The target is a Sel1 repeat family protein from Eubacteriales. Its binding site is a largely helical surface where aromatic and aliphatic side chains lie among polar and charged ones.

Target sequence: MESYYRLQYEILRLIDDGKISEAQQYLWKKVHQQDTDALAIIGFLYFYGVGLKKDEQKGKKILQEAVQKGNVVAADFIKNIE

The starting design is a 65-residue minibinder: MKKLSKKELKEIFKEFKKRGITNPRNYYLAFVTLYLTGRASLEDLEEVVDDETEKEVLEKFKKEI

Co-folded model of the target and the binder:
């Protein structure tokens, strides 16, 4: 299974448990470690308002950042919505 | 990017259920990130969902895209 979906699964489990601050801290820690899947997930959380206040423009900007860093999932998403 | 097989898709949703993920919003995001990245067709998603929560969320997703 693609590493993106494993990480996404772990984050969504935390959010489902009501541990939203923990999910955010875990993701940003991963981003500081250069994990582009984590950056893409943050973008999706903003874009669709999952665990965060919905902000499509911020979500898209973060997803585009992940694309610049070589994230394939973010790239495929951006390609399909343009 | 490579489309996922039905087996791979079933494994993803089986893990959601195994871990007790029940929030419809989590299923919605899974559908979004599979469909809009080209990793699953709507037909594939219809074939792998098998409970009422998943089906209801998929129907809502289909209306919004």
């Amino acid at each position: 299974m693609e590493s993106y979906y494993r990480l996404q699964y772990e984050i969504l489990r935390l959010i489902d448990d009501g541990k939203i601050s923990e999910a955010q801290q875990y993701l940003w820690k991963k981003v500081h470690q250069q994990d582009t899947d984590a950056l893409a997930i943050i973008g999706f959380l903003y874009f669709y308002g999952v665990g965060l206040k919905k902000d499509e423009q911020k979500g898209k900007k973060i997803l585009q950042e992940a694309v610049q860093k070589g994230n394939v999932v973010a790239a495929d998403f951006i390609k399909n919505i343009e | 990017m490579k489309k996922l097989s039905k087996k791979e898709l079933k494994e993803i949703f089986k893990e959601f259920k195994k871990r007790g993920i029940t929030n419809p919003r989590n299923y919605y995001l899974a559908f979004v990130t599979l469909y809009l990245t080209g990793r699953a067709s709507l037909e594939d998603l219809e074939e792998v969902v098998d409970d009422e929560t998943e089906k209801e969320v998929l129907e809502k997703f289909k209306k919004e895209i």

All structures and outcomes here come from computation, with no affinity measured.

At the start, the binder's first helix lies against target Y9, L12 and R13, and the following loop hydrogen-bonds to target D16. The second helix reaches across target Q8, F44, Y48 and F77. Each trial mutates the working design, meaning the best binder so far.

Trial 1 makes T33→M in the second helix. The threonine rests against target Q8 and F44, hydrogen-bonding to Q8 and, through backbone, to target Y5. Predicted affinity is lower, so threonine stays. The mutant cannot be placed reliably on the target, but a longer side chain without the hydroxyl plausibly fits this partly polar spot poorly.

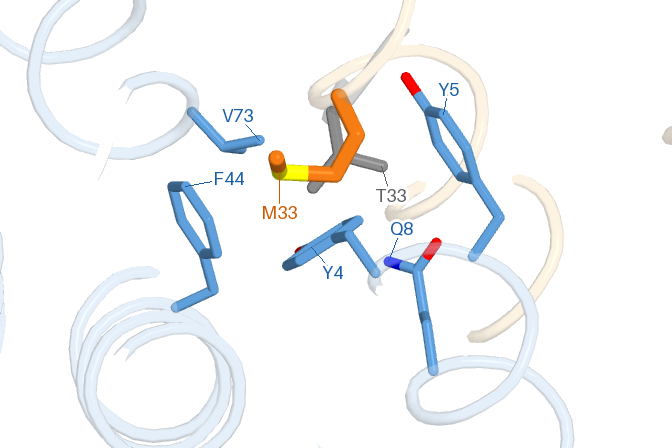
T33→M, with the old side chain gray, the new one orange, and target Y4, Y5, Q8, F44 and V73 blue. Only one of the repeated predictions is pictured each time, with dashes for its possible hydrogen bonds; the description keeps to bonds found in a majority of the models.

Trial 2 pairs R19→Y with T22→K. Binder R19, in the first helix, hydrogen-bonds to target Y9 and lies against target R13, while loop residue T22 has a backbone hydrogen bond to target D16. The pair is expected to help and is kept. Tyrosine still touches Y9 and R13, and lysine preserves the backbone bond. Relief of repulsion between the arginines is a likely reason, though neither mutation is tested alone.

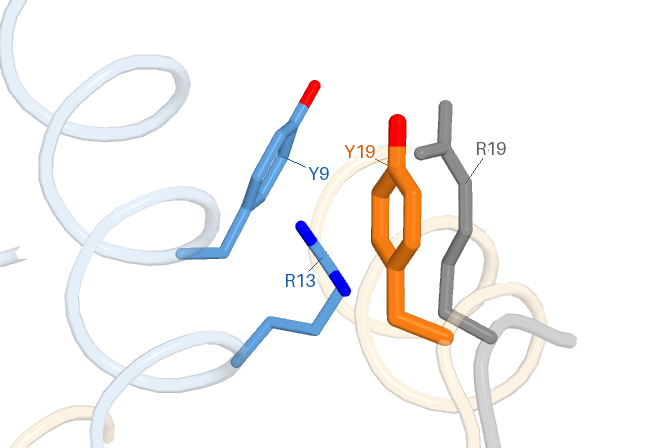
R19→Y beside target Y9 and R13.

Trial 3 makes V32→A, where the second helix meets target Y48. Predicted affinity is much higher, and alanine joins the working design. It still touches Y48, while binder R25 gains a hydrogen bond to the backbone of target G49 and binder T37 reaches target V73. The smaller side chain may let the helix settle more comfortably.

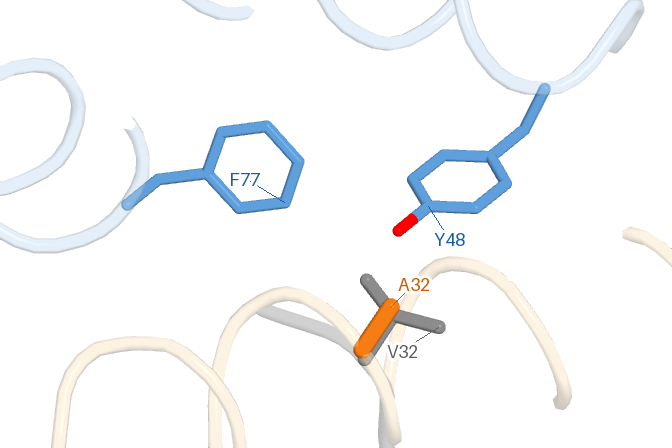
V32→A beside target Y48 and F77.

Trial 4 combines Y19→R with R39→Y. Binder Y19 lies against target Y9 and R13; R39, in the loop after the second helix, touches target Y5 and forms salt bridges with target E2 and D76. This is expected to hurt greatly and is dropped. No dependable complex emerges, but restoring a repulsion while removing an attraction could account for the loss.

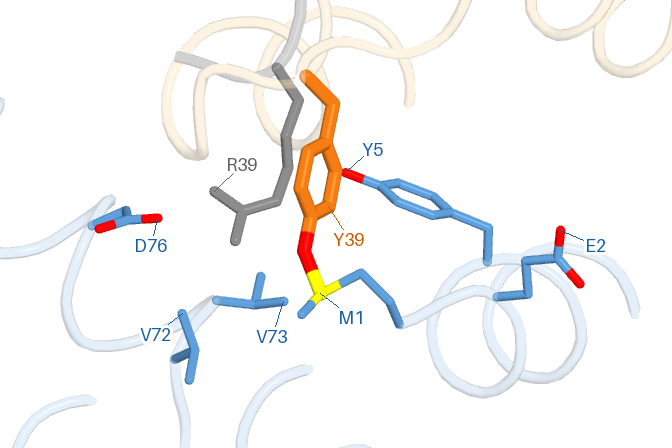
R39→Y among target M1, E2, Y5, V72, V73 and D76.

Trial 5 tries L36→Y in the second helix, where leucine touches target F77 and has a backbone hydrogen bond to target N80. Predicted affinity is lower, and leucine remains. Tyrosine keeps those contacts and adds target I81, but binder R39 loses its packing against target E2. Extra contact in one place may come at a cost nearby.

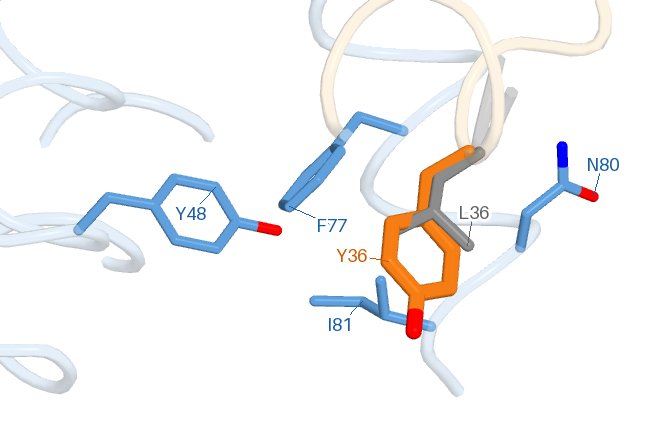
L36→Y beside target Y48, F77, N80 and I81.

Trial 6 changes neighbours, T33→H and L34→M. The threonine hydrogen-bonds to target Q8 and Y5 and touches target F44, while the leucine rests on Y5. With predicted affinity much lower, both mutations are discarded. The binding geometry is uncertain, though the result fits the idea from trial 1 that position 33 has little spare room.

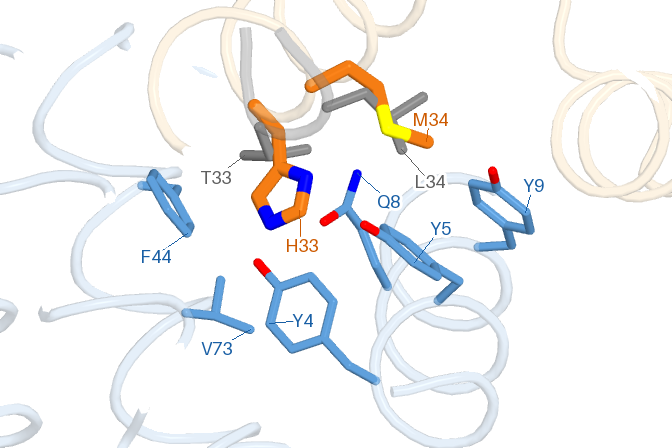
T33→H and L34→M near target Y4, Y5, Q8, Y9, F44 and V73.

Trial 7 makes N26→S and A30→V in the second helix. The asparagine touches target L12 and hydrogen-bonds to its backbone; the alanine only grazes target Q8. The pair is expected to help and is carried forward. Serine keeps the L12 contact without the hydrogen bond, valine brushes Q8 and L12, and binder I21 now meets target D16. A better steric fit is plausible, but the credit cannot be divided.

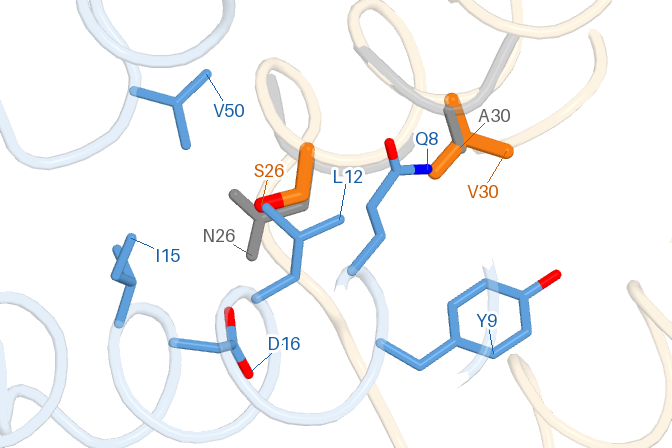
N26→S and A30→V near target Q8, Y9, L12, I15, D16 and V50.

Trial 8 combines R25→L with L36→Y. Binder R25, early in the second helix, skims target G49 and V50, while L36 contacts target F77 and N80. Predicted affinity is higher, and both enter the working design. Leucine lies lightly against target Y48, G49 and V50, and tyrosine covers target F77, N80 and I81. Binder M1 gains contacts with target V72 and V73 and a backbone hydrogen bond to target D76, which loses its salt bridge to binder R39. Since L36→Y alone was unfavourable, the gain probably depends on R25→L or on the changes from trial 7.

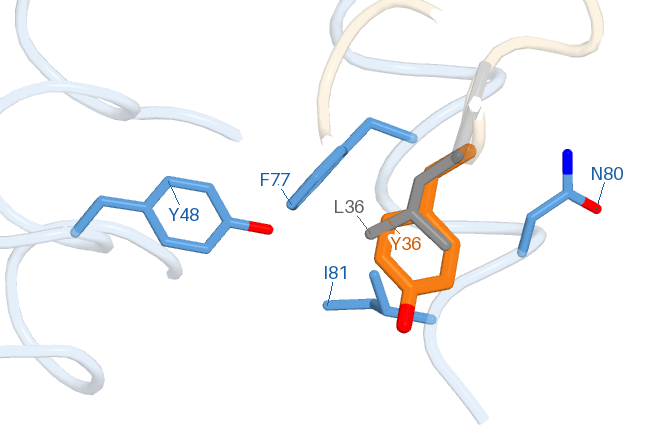
L36→Y with target Y48, F77, N80 and I81.

Trial 9 makes L29→F and T33→I. The leucine nestles among target Q8, F44, L45, Y48 and V50, and the threonine hydrogen-bonds to Q8 and touches F44. The combination is expected to hurt badly and is rejected. Phenylalanine adds target L12, while isoleucine reaches target Y4, Y48 and F77 but loses the Q8 bond. Binder M1 also loses the contacts gained in trial 8. Added hydrophobic bulk apparently cannot make up for what it disturbs.

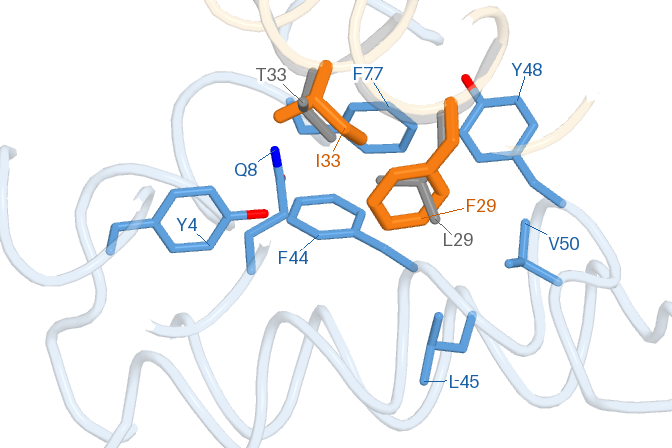
L29→F and T33→I among target Y4, Q8, F44, L45, Y48, V50 and F77.

Trial 10 makes D51→T at a loop position with no persistent target contact. Predicted affinity is higher, so threonine is adopted. It makes no lasting contact either, and binder I21 loses its packing against target L12. The contacts do not explain this gain.

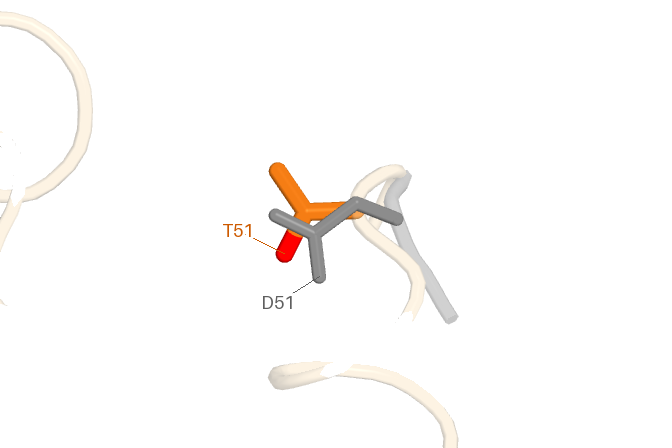
D51→T, with no target residue near enough to draw.

Trial 11 removes a side chain with Y19→G. The tyrosine lies against target Y9 and R13 and by now hydrogen-bonds to target D17. Predicted affinity is essentially unchanged, and the working design keeps tyrosine. Glycine scarcely reaches Y9 and R13, but binder I21 gains contacts with target Y9 and L12, perhaps compensating. The ring itself seems dispensable.

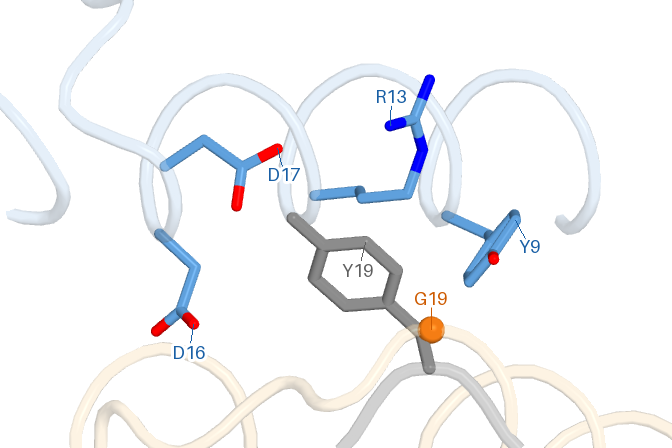
Y19→G beside target Y9, R13, D16 and D17.

Trial 12 tries I12→W in the first helix, where isoleucine touches target M1 and Y5. This mutation is expected to hurt and is set aside. Tryptophan adds target E2, and binder E15 gains a salt bridge to target R6. However, E15 leaves target Y9 and binder F16 leaves target L12, suggesting that the large ring shifts the helix.

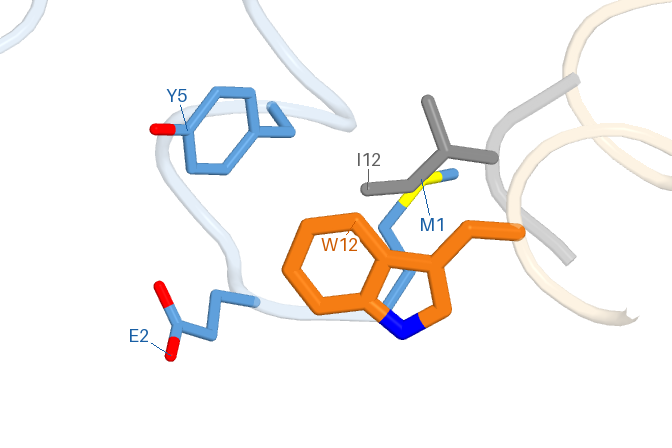
I12→W beside target M1, E2 and Y5.

Trial 13 pairs L4→I with S26→D. Binder L4, in the opening loop, touches target Y5, and S26 touches target L12. Predicted affinity is far lower, so neither is kept. Isoleucine has no stable contact, and aspartate, though still against L12, brings negative charge close to target D16. Lost packing and repulsion could both contribute.

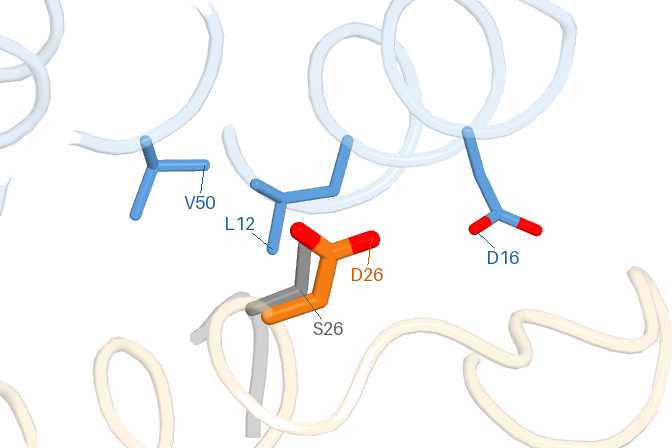
S26→D beside target L12, D16 and V50.

Trial 14 changes the same serine alone, S26→F, at its contact with target L12. The mutation is expected to hurt severely, and serine stays. Phenylalanine touches target L12, I15, D16 and V50, yet binder M1 loses contacts around target V72, V73 and D76. The ring may wedge the binder out of position.

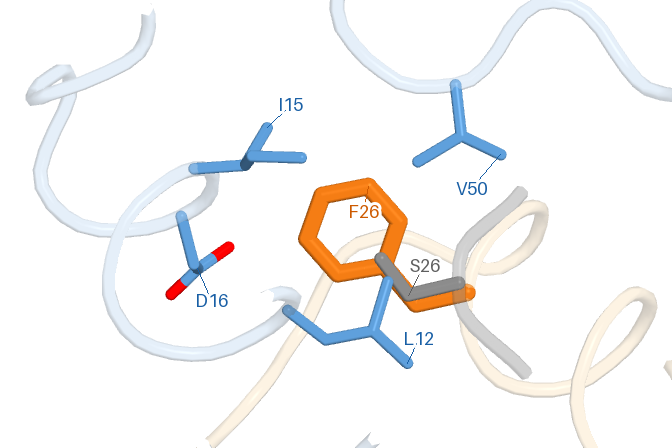
S26→F beside target L12, I15, D16 and V50.

Trial 15 makes L25→F and A32→V. The leucine skims target Y48, G49 and V50, while the alanine sits against Y48. Predicted affinity is much lower, leaving the working design unchanged. Phenylalanine only grazes V50, and valine touches target F77 as well as Y48. Trial 3 suggests that valine crowds this spot, although phenylalanine may share the blame.

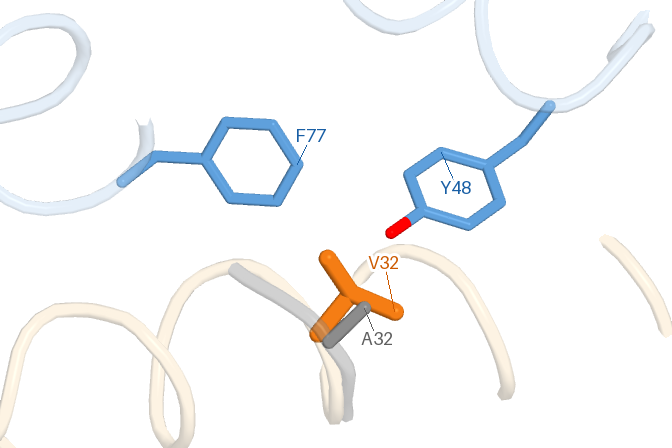
A32→V beside target Y48 and F77.

Trial 16 makes F16→V in the first helix, where the ring spans target Y9 and L12. It is expected to hurt greatly and is dropped. Valine keeps Y9 but loses L12, probably because it is too short to bridge them.

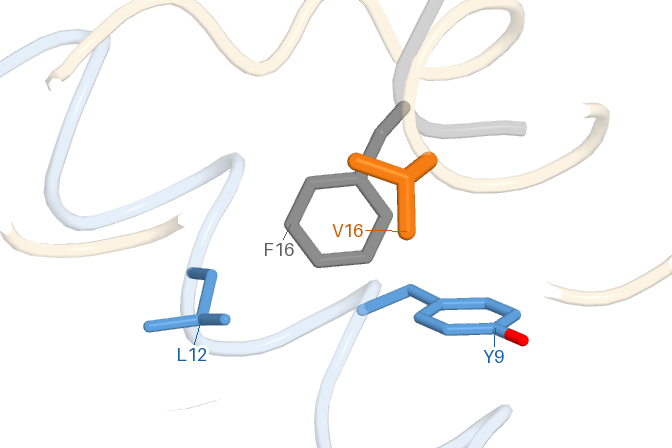
F16→V beside target Y9 and L12.

Trial 17 makes N23→G in the loop between the first and second helices, at a backbone hydrogen bond to target D16. Predicted affinity is far lower, and asparagine is retained. The bond survives, so local contacts offer little explanation; glycine may make the loop too flexible. As in several other unfavourable variants, binder M1 loses contacts around target V72, V73 and D76.

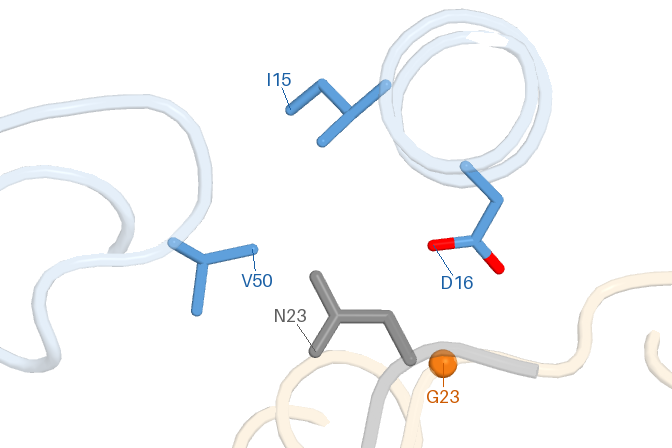
N23→G near target I15, D16 and V50.

Trial 18 combines L4→F and E15→Q, at residues touching target Y5 and Y9 respectively. The pair is expected to hurt badly and is discarded. Both contacts persist, but binder Y19 loses its hydrogen bond to target D17, and binder I21 leaves target D16. Added bulk or lost charge might shift the first helix, though the cause is unresolved.

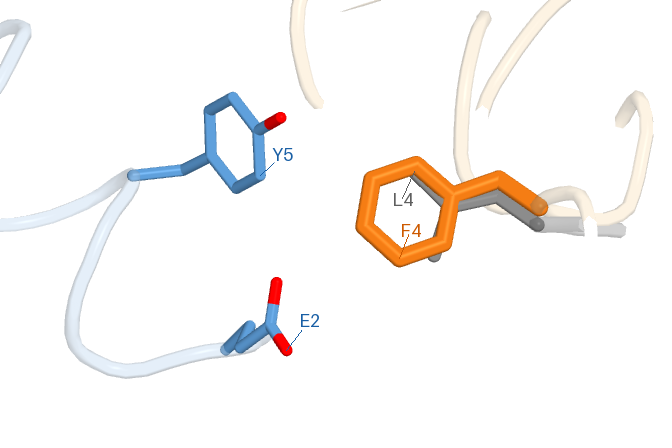
L4→F beside target E2 and Y5.

The best design is the one from trial 10, with predicted affinity much higher than at the start and a confidently modelled interface. It carries R19→Y, T22→K, R25→L, N26→S, A30→V, V32→A, L36→Y and D51→T.

Final sequence: MKKLSKKELKEIFKEFKKYGIKNPLSYYLVFATLYYTGRASLEDLEEVVDTETEKEVLEKFKKEI

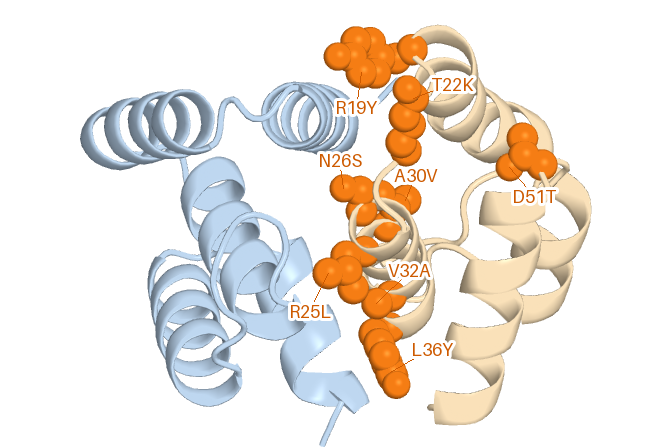
The final complex, with the target pale blue, the binder pale orange, and side chains that differ from the start as orange spheres.

The predictions favour a closely fitted second helix. Binder L29 supplies an aliphatic side chain among target F44, L45, Y48 and V50, and binder T33 offers a compact hydrogen-bonding partner to target Q8. Small residues suit binder position 32 against target Y48 and position 26 against target L12. Binder Y36 covers target F77, N80 and I81, but is favoured only in a design that also carries L25, S26 and V30.

Elsewhere in the binder, the predictions favour aromatic F16 across target Y9 and L12, moderately sized I12 against target M1 and Y5, and asparagine over glycine at position 23, in the loop holding target D16. At the edge of the site, binder M1 lies against target V72, V73 and D76, and binder R39 pairs with target E2. The modelled results argue against bulk at binder positions 12, 26, 32 and 33 and, more tentatively, against like charges beside target R13 or D16. Touching more of this target does not by itself raise predicted affinity.